Engineer: What surface does this binder cover? The target is a Nudix hydrolase domain-containing protein, and the binder is a nanobody.

Target: MYPRAKAFGIAIHHGRLLVQEYHTGDETYYRPLGGSIELGEKSAHTVIREFQEELHTEVEITNYLGCLENIFHLDGEIGHEIIQLYSLRLLDTSLYEMEKMNIQDEQTVSYAKWIPITAFIQKEKVLYPDGILNYIQKKKDEIL
Starting nanobody: EVQLVESGGGLVQAGGSLRLSCVASGITIDEAAMAWYRQPPGNERDWVATIDEPKITYADSVKGRFTVSRDNAKNTLYLQMNSLEPEDTATYYCWDIEELIWGQGTLVTVSS

Predicted complex (target, then binder):
């Protein structure tokens, strides 16, 4: 088993973060949009591809935010992700006005949402991976 | 130019009090979601408090000792710090969450 290589896109609008909503049992948690880096694919292109596939929007990558290592335990097994983080702007500007967006998936209906960053800071809502708020807290010129 | 400028830090003995100010210029902070963070020497920034009216929330380590307030006429966010402990020693920053703007910080040193 090897660490999984992932790339996530960080979009922020008026203090809200674009995230995908997940459910496990009775728990709800959130992650930025993105996905697995495919063989031969640069991670910035992963983000562009995933946003086109999931939200049907082109994006402009605005900055590289860094690499987050996510190591966790789930059901007695070690989870390990190496995550490249990028900030971006959505080129389909209508998405900035939607409270809930359908994510296209073959077997699952899921949603992307704009969630206030304060909700994650105050732990009212759960944001994964752990530590991602540190990357979001960068200065405006590095994120927007 | 939009800026947040913290002031009011300094050296204080354990058990003492300080009031920090965060003055905004180039932007109005009325009703804005704002936060106080602190960075102890050699450590990461730690969350202290958030104001997102009508809600004000505090980290467990400062509840009952620290109070956030805002004076809209002065475009200023305050952090009143009472019963200070040496563990409160840090550089304190204010953050405008909506605009993603940090202040430059003000150093608080609490001696025993």
């Amino acid at each position: 088993m090897y660490p999984r290589a992932k790339a996530f896109g960080i979009a922020i609008h008026h203090g809200r973060l674009l995230v995908q909503e997940y459910h496990t049992g009775d728990e709800t948690y959130y992650r930025p949009l993105g996905g697995s880096i495919e063989l031969g694919e640069k991670s910035a292109h992963t983000v562009i591809r995933e946003f086109q596939e999931e939200l049907h929007t082109e994006v402009e990558i605005t900055n590289y935010l860094g690499c987050l290592e996510n190591i966790f335990h789930l059901d007695g097994e070690i989870g390990h992700e190496i995550i490249q983080l990028y900030s971006l702007r959505l080129l389909d500007t209508s998405l900035y006005e939607m409270e809930k967006m359908n994510i296209q998936d073959e077997q699952t209906v899921s949603y992307a949402k704009w969630i206030p960053i304060t909700a994650f800071i105050q732990k009212e809502k759960v944001l994964y991976p752990d530590g991602i708020l540190n990357y979001i807290q960068k200065k405006k010129d590095e994120i927007l | 130019e939009v800026q947040l400028v913290e002031s009011g830090g300094g050296l204080v003995q354990a058990g003492g009090s300080l009031r920090l100010s965060c003055v905004a210029s180039g932007i109005t902070i009325d009703e804005a979601a704002m936060a106080w963070y602190r960075q102890p020497p050699g450590n990461e920034r730690d969350w202290v408090a958030t104001i997102d009216e009508p809600k004000i929330t505090y980290a467990d380590s400062v509840k009952g000792r620290f109070t956030v307030s805002r004076d809209n006429a002065k475009n200023t966010l305050y952090l009143q710090m009472n019963s200070l402990e040496p563990e409160d020693t840090a550089t304190y920053y204010c953050w405008d969450i909506e605009e993603l703007i940090w202040g430059q910080g003000t150093l608080v040193t609490v001696s025993s």

Analyst: It covers two helical stretches and the loops beside them. The target's I117, T118, I121 and Q122 line one helix, and I136, Q137, K140 and I143 belong to the other. H14 and G15 form a loop at one edge, with I12 and L144 close by. So the surface is a greasy center with a polar rim and a positive charge at K140. Everything here, structures and outcomes alike, is computed; nobody has measured binding. Both chains are numbered straight along the sequences shown, not by an antibody scheme.

Engineer: And how does the starting nanobody meet that surface?

Analyst: In the model, CDR3 does much of the work. The binder's W95, I97 and L100 cover greasy target residues, while its E99 forms a salt bridge with the target's K140. In CDR2, T50, D52 and T57 meet T118 and Q122, and K55 pairs with E124. Framework residues Y37, W47 and W102 add contacts to I121 and Q137. Each variant is compared with the parent, meaning the best design so far.

Engineer: Take the first mutation, E98->N. E98 sits in CDR3 and lies against the target's H14 and G15. What happens when the acid becomes a neutral amide?

Analyst: The variant is more likely to bind, by the model, and becomes the parent. N98 only grazes H14 and G15, while W47 gains contact with the target's Q122. Perhaps the negative charge at 98 earns little, since it has no positive partner among its contacts.

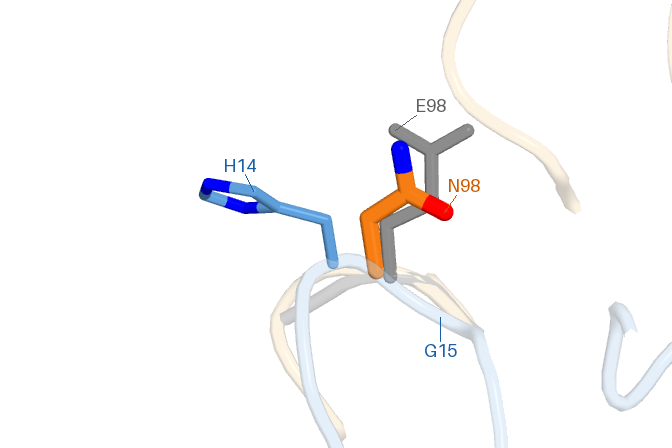
Close-up of E98->N, with the old side chain gray, the new one orange, and the target's H14 and G15 blue. Throughout, dashed lines are the polar contacts of just the one model drawn; the discussion ignores those that don't recur across predictions.

Engineer: Now N98->Y. N98 touches H14 and G15 only lightly, and tyrosine brings a large aromatic ring. Does it help?

Analyst: The model rates it far less likely to bind, so N98 stays. It finds no dependable placement for the variant, which leaves no contacts to interpret. The ring's bulk may be hard to fit in this parent.

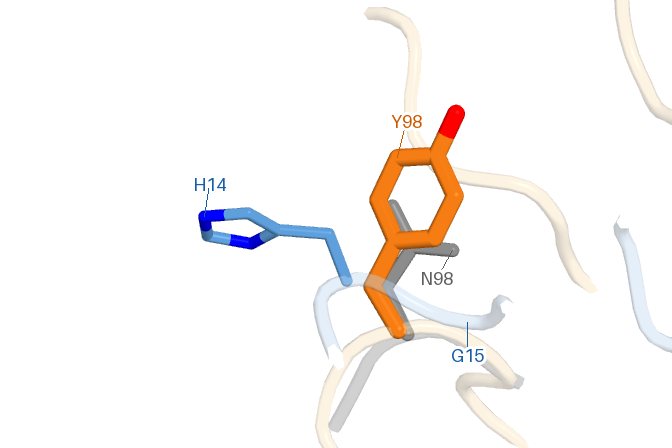
Close-up of N98->Y beside the target's H14 and G15.

Engineer: Moving to CDR2, D52->P. D52 hydrogen-bonds to the target's T118 and rests against it. What does proline do there?

Analyst: This variant is far less likely to bind, by the model, and the parent is unchanged. No trustworthy pose emerges. A likely reason is that proline's side chain cannot hydrogen-bond, so it cannot replace what D52 gives T118.

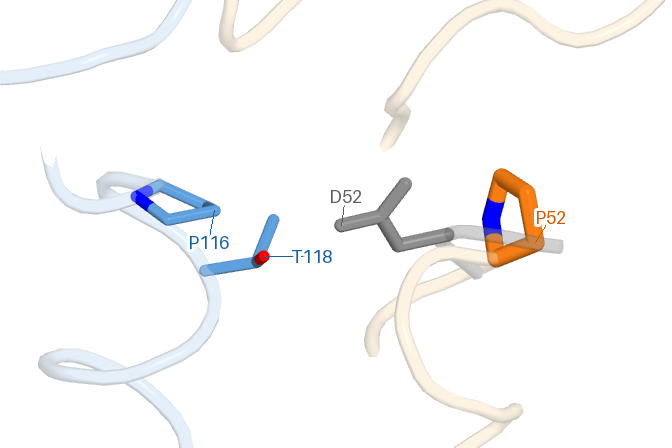
Close-up of D52->P, laid onto the earlier design's pose, with the target's P116 and T118.

Engineer: Next is a triple, K55->E/N98->H/L100->P. K55 forms a salt bridge with the target's E124, N98 grazes H14 and G15, and L100 covers I12, K140 and L144.

Analyst: Together they make the variant far less likely to bind, by the model, and none is kept. The complex has no reliable predicted arrangement. K55->E would put a negative charge where a positive one meets E124, which plausibly hurts, but the three mutations cannot be separated here.

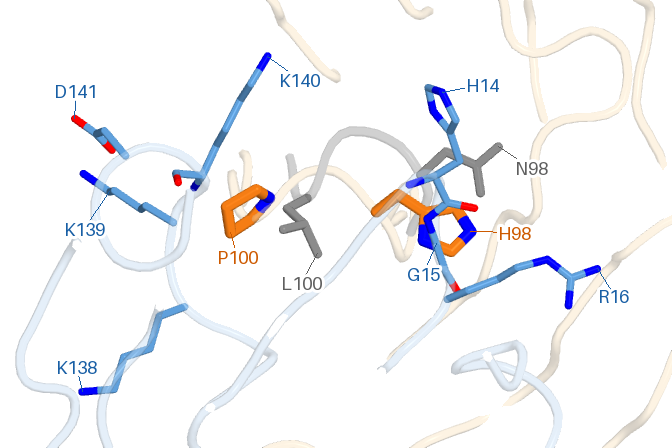
Close-up of N98->H and L100->P, laid onto the earlier design's pose, near the target's H14, G15, R16, K138, K139, K140 and D141.

Engineer: Back to D52 alone, this time D52->H. The aspartate still bonds to and rests against T118. Can histidine stand in?

Analyst: It is less likely to bind, by the model, so D52 remains. Yet H52 keeps both the hydrogen bond and the packing against T118, so those contacts don't explain the drop. Losing the negative charge may matter.

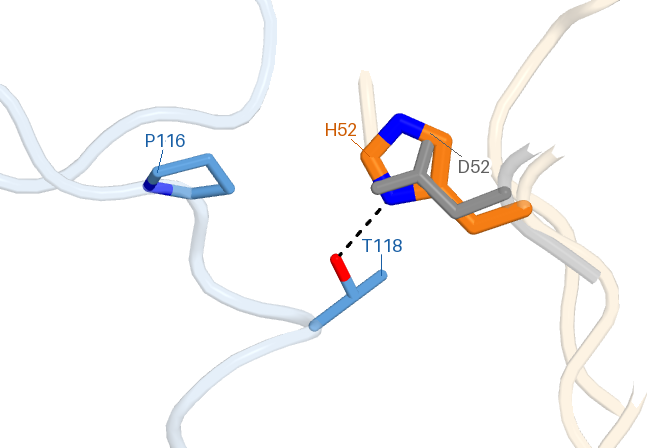
Close-up of D52->H with the target's P116 and T118.

Engineer: Then a pair, D52->Q/L100->I. D52 has the same role at T118, and L100 lies over the target's I12, K140 and L144. Both replacements are close in size to the originals.

Analyst: Even so, the model calls the pair far less likely to bind, and the parent stands. It cannot place the variant with confidence. Glutamine removes the charge at 52 and isoleucine changes the greasy shape at 100; either could contribute, and the pair doesn't say which.

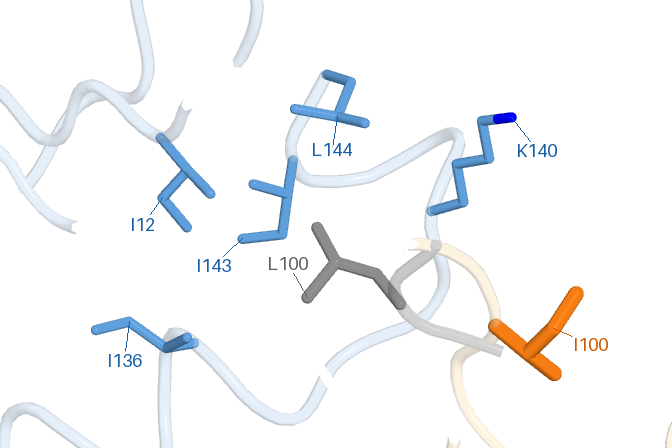
Close-up of L100->I, laid onto the earlier design's pose, with the target's I12, I136, K140, I143 and L144.

Engineer: What about I97->V? I97, in CDR3, presses on the target's I117. Valine is also greasy, but one carbon smaller.

Analyst: That variant is more likely to bind, by the model, and is the new parent. V97 meets both I117 and T118. The smaller side chain probably fits this spot better while staying hydrophobic.

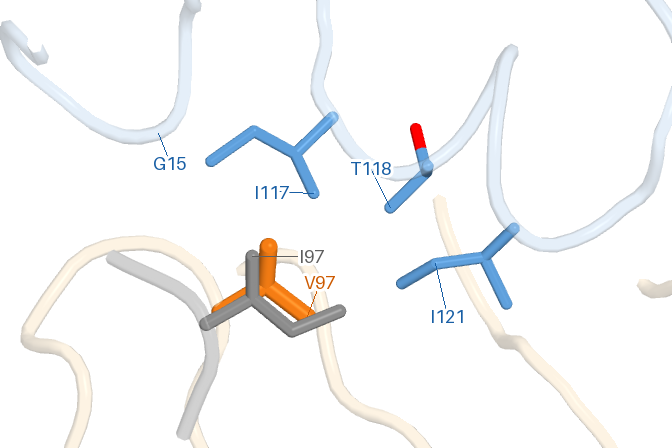
Close-up of I97->V with the target's G15, I117, T118 and I121.

Engineer: Now E99->N. E99 holds the salt bridge to the target's K140. What if that charge goes?

Analyst: Binding becomes far less likely, by the model, and E99 is retained. N99 makes only slight contact with K140. The natural inference is that a neutral amide cannot replace an acid facing a lysine.

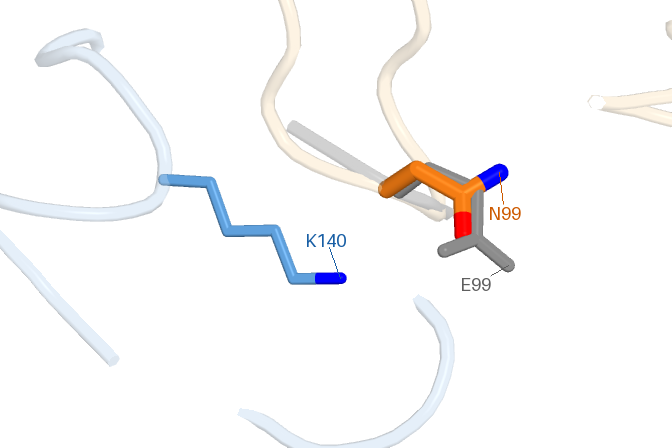
Close-up of E99->N with the target's K140.

Engineer: E99->Q keeps the length of glutamate and drops only the charge. The old residue is the same salt-bridge partner for K140. Is length enough?

Analyst: Apparently not: this variant too is far less likely to bind, by the model, and is set aside. Q99 just brushes K140. Since the side chain is as long as before, the missing charge is the simplest explanation.

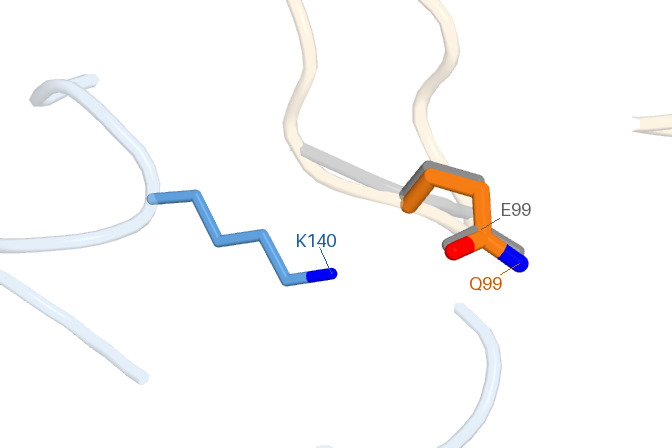
Close-up of E99->Q with the target's K140.

Engineer: N98->H now comes up by itself. N98 is still in light contact with H14 and G15.

Analyst: The model makes it less likely to bind, so asparagine stays at 98. H98 actually gains contacts: its side chain hydrogen-bonds to the backbone of the target's H14 and lies against H14 and G15. Those additions don't explain the loss, and more contact is evidently not always better.

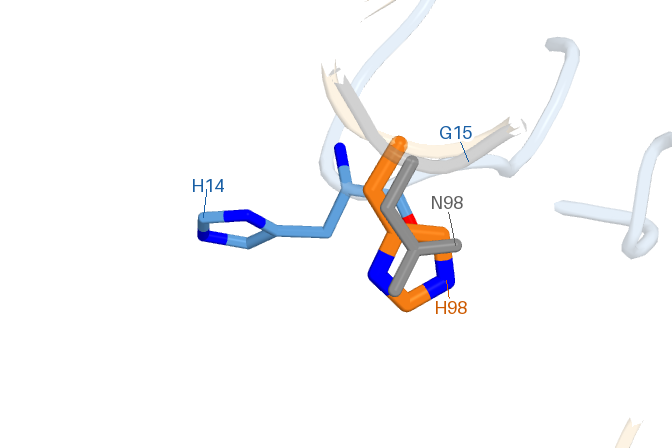
Close-up of N98->H with the target's H14 and G15.

Engineer: A CDR2 triple follows, D52->E/P54->D/T57->N. D52 bonds to and packs against T118, P54 has no steady target contact, and T57 bonds to and packs against Q122.

Analyst: The combination is more likely to bind, by the model, and all three mutations carry forward. E52 keeps the hydrogen bond to T118, N57 keeps both of its interactions with Q122, and D54 still has no steady contact. T50 also gains a hydrogen bond to Q122. Keeping an acid at 52 and a polar residue at 57 may suit this rim, though no single mutation can claim the gain.

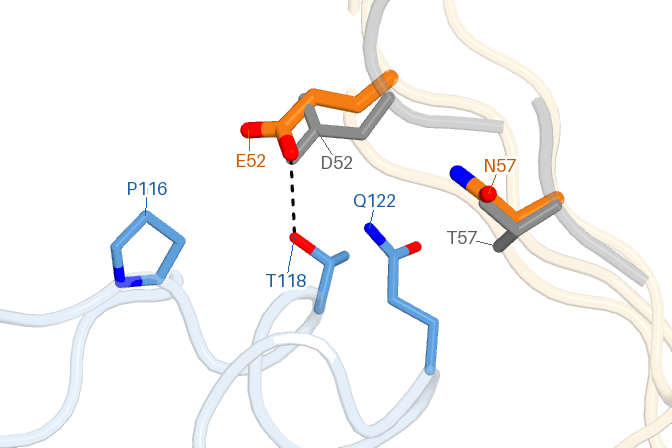
Close-up of D52->E and T57->N with the target's P116, T118 and Q122.

Engineer: Consider T50->S/W95->Y/V97->R. T50 touches I121 and bonds to Q122, W95 covers I121 and Q137, and V97 sits on I117 and T118.

Analyst: This variant is far less likely to bind, by the model, and the parent is unchanged. No pose can be trusted. Arginine would bring a charge to a greasy contact at I117, a plausible problem, but the other two mutations may share the blame.

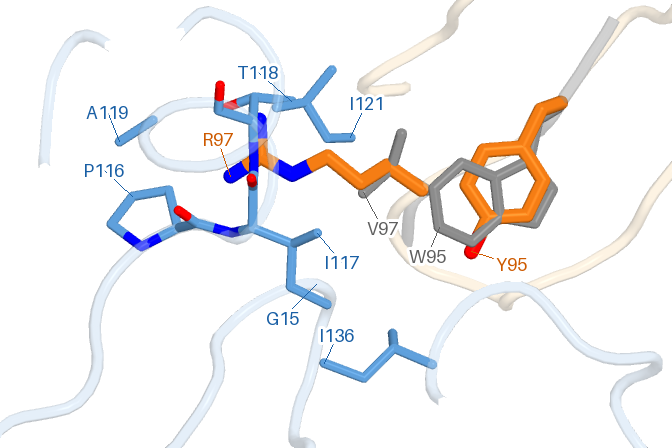
Close-up of W95->Y and V97->R, laid onto the earlier design's pose, with the target's G15, P116, I117, T118, A119, I121 and I136.

Engineer: E99->N returns, now paired as A32->S/E99->N. E99 still holds K140, while A32, in CDR1, has no steady contact with the target.

Analyst: This time the variant is about as likely to bind as the parent, by the model, and isn't adopted. N99 lightly touches K140 and L144, and N98 now rests on G15. Y37 loses its packing on Q137, and L100 its contact with I12. S32 has no steady target contact, so the contacts don't show why the loss of the salt bridge is tolerated here. The parent's CDR2 has also changed since E99->N was tried alone.

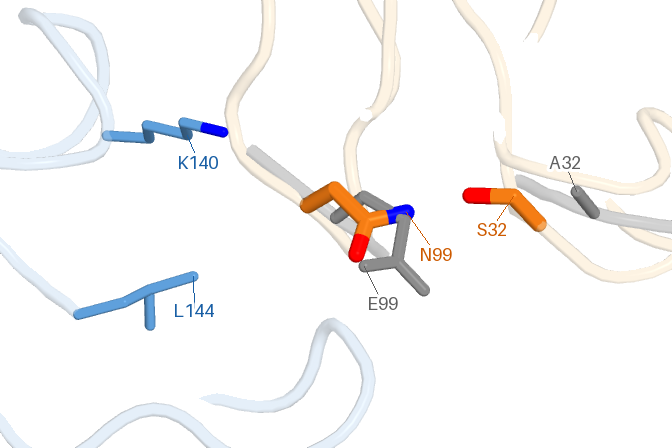
Close-up of E99->N and A32->S with the target's K140 and L144.

Engineer: L100->P can now be judged alone. L100 lies against the target's I12 and L144.

Analyst: It is far less likely to bind, by the model, so leucine stays. The model commits to no placement. Proline is smaller and restricts the backbone, either of which could disturb this greasy contact.

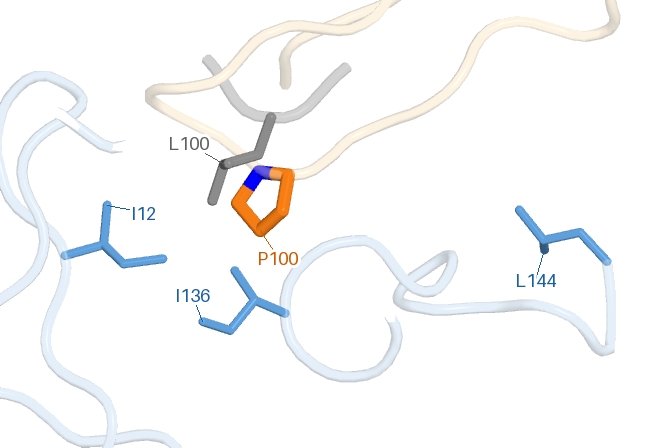
Close-up of L100->P with the target's I12, I136 and L144.

Engineer: And A32->S/N98->Y? A32 again has no steady target contact, and N98 rests against H14. Tyrosine has been tried at 98 before, but without serine at 32.

Analyst: The pair is more likely to bind, by the model, and becomes the parent. Y98 reaches both H14 and G15, while S32 still touches nothing steadily. The aromatic ring may add useful surface, but the pair alone doesn't show which mutation matters.

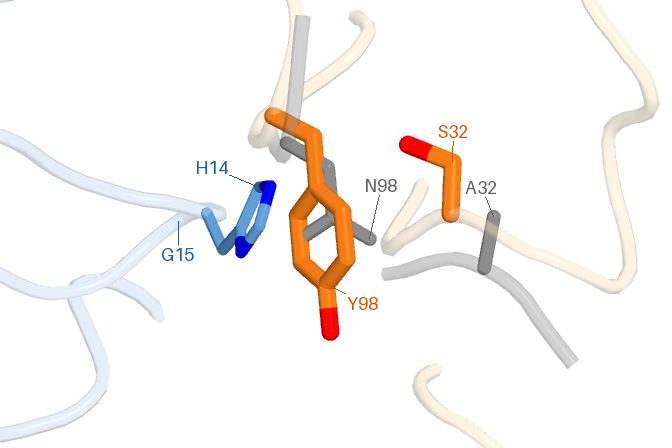
Close-up of N98->Y and A32->S with the target's H14 and G15.

Engineer: Then Y98->N is a useful check: it keeps S32 and reverses only position 98. Y98 packs against H14 and G15.

Analyst: The variant is on a par with the parent, by the model, which keeps Y98. N98 meets the same two target residues. So tyrosine by itself doesn't account for the previous gain; serine at 32 may contribute, though its contacts offer no reason.

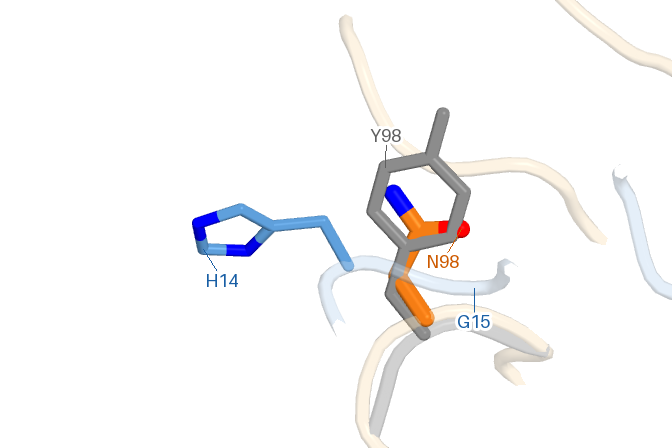
Close-up of Y98->N with the target's H14 and G15.

Engineer: Y98->K replaces the ring with a long, positively charged chain. Y98 has the same neighbors, H14 and G15.

Analyst: It is less likely to bind, by the model, and Y98 stays. K98 still packs against H14 and G15, but T50 loses its packing on Q122. A positive charge may simply be a poor match for this edge, as it finds no acidic partner.

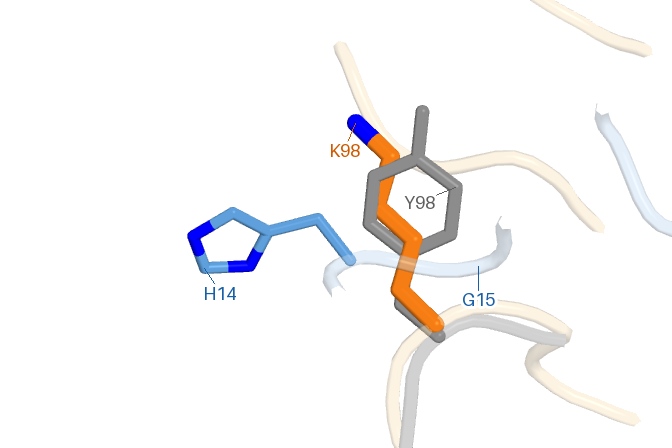
Close-up of Y98->K with the target's H14 and G15.

Engineer: What of T50->D/E52->V/N57->D? T50 and N57 each bond to and pack against Q122, and E52 bonds to T118.

Analyst: The model finds this variant far less likely to bind, and the parent is kept. It gives no firm pose. Valine cannot make E52's side-chain hydrogen bond, a likely cost, but the two new aspartates could matter as well.

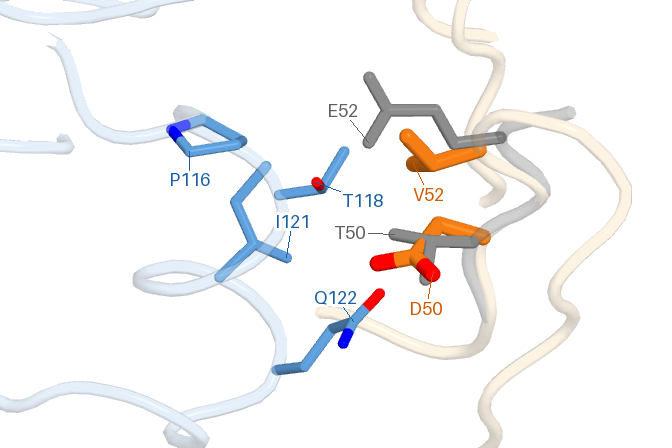
Close-up of T50->D and E52->V, laid onto the earlier design's pose, with the target's P116, T118, I121 and Q122.

Engineer: Which design stands at the end?

Analyst: The parent with A32->S, D52->E, P54->D, T57->N, I97->V and E98->Y relative to the start. It is far more likely to bind than the starting nanobody, by the model, and its predicted interface is confident.

Best design: EVQLVESGGGLVQAGGSLRLSCVASGITIDESAMAWYRQPPGNERDWVATIEEDKINYADSVKGRFTVSRDNAKNTLYLQMNSLEPEDTATYYCWDVYELIWGQGTLVTVSS

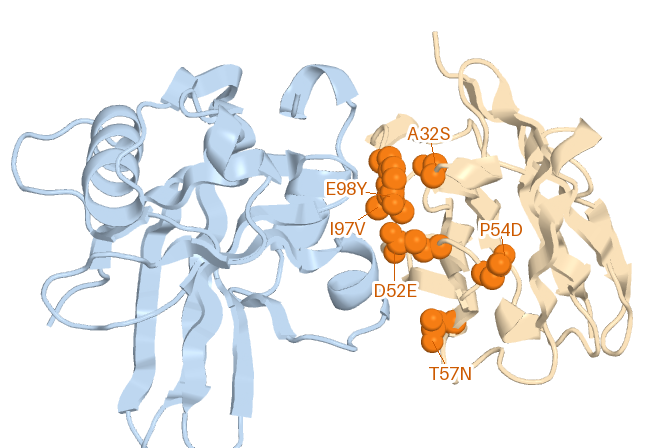
The whole complex, target pale blue and binder pale orange, with the side chains that differ from the start shown as orange spheres.

Engineer: So what does this target want from a binder?

Analyst: The predictions favor greasy side chains over the target's helices. At 97, valine does better than isoleucine, and arginine appears only in a failed triple. Leucine at 100 is well supported: proline fails there even alone, while isoleucine is clouded by its partner mutation. Keeping W95 is sensible, though its one replacement came in company.

At 99, they favor an acid facing K140. Both neutral amides do badly alone, but asparagine is tolerated beside S32 in a later parent, so the rule has an exception. At 52, they favor an acid near T118: aspartate and glutamate appear in the parents, while histidine, proline, glutamine and valine all accompany losses, the last two in combinations.

Polar side chains suit Q122, with threonine at 50 and asparagine at 57, though neither position is tested alone. Position 98 depends on its surroundings. Asparagine is dependable, tyrosine matches it once S32 is present, and histidine and lysine fall behind despite good contacts. The predictions therefore advise against judging a mutation by contacts alone, and in favor of retesting it when the parent changes.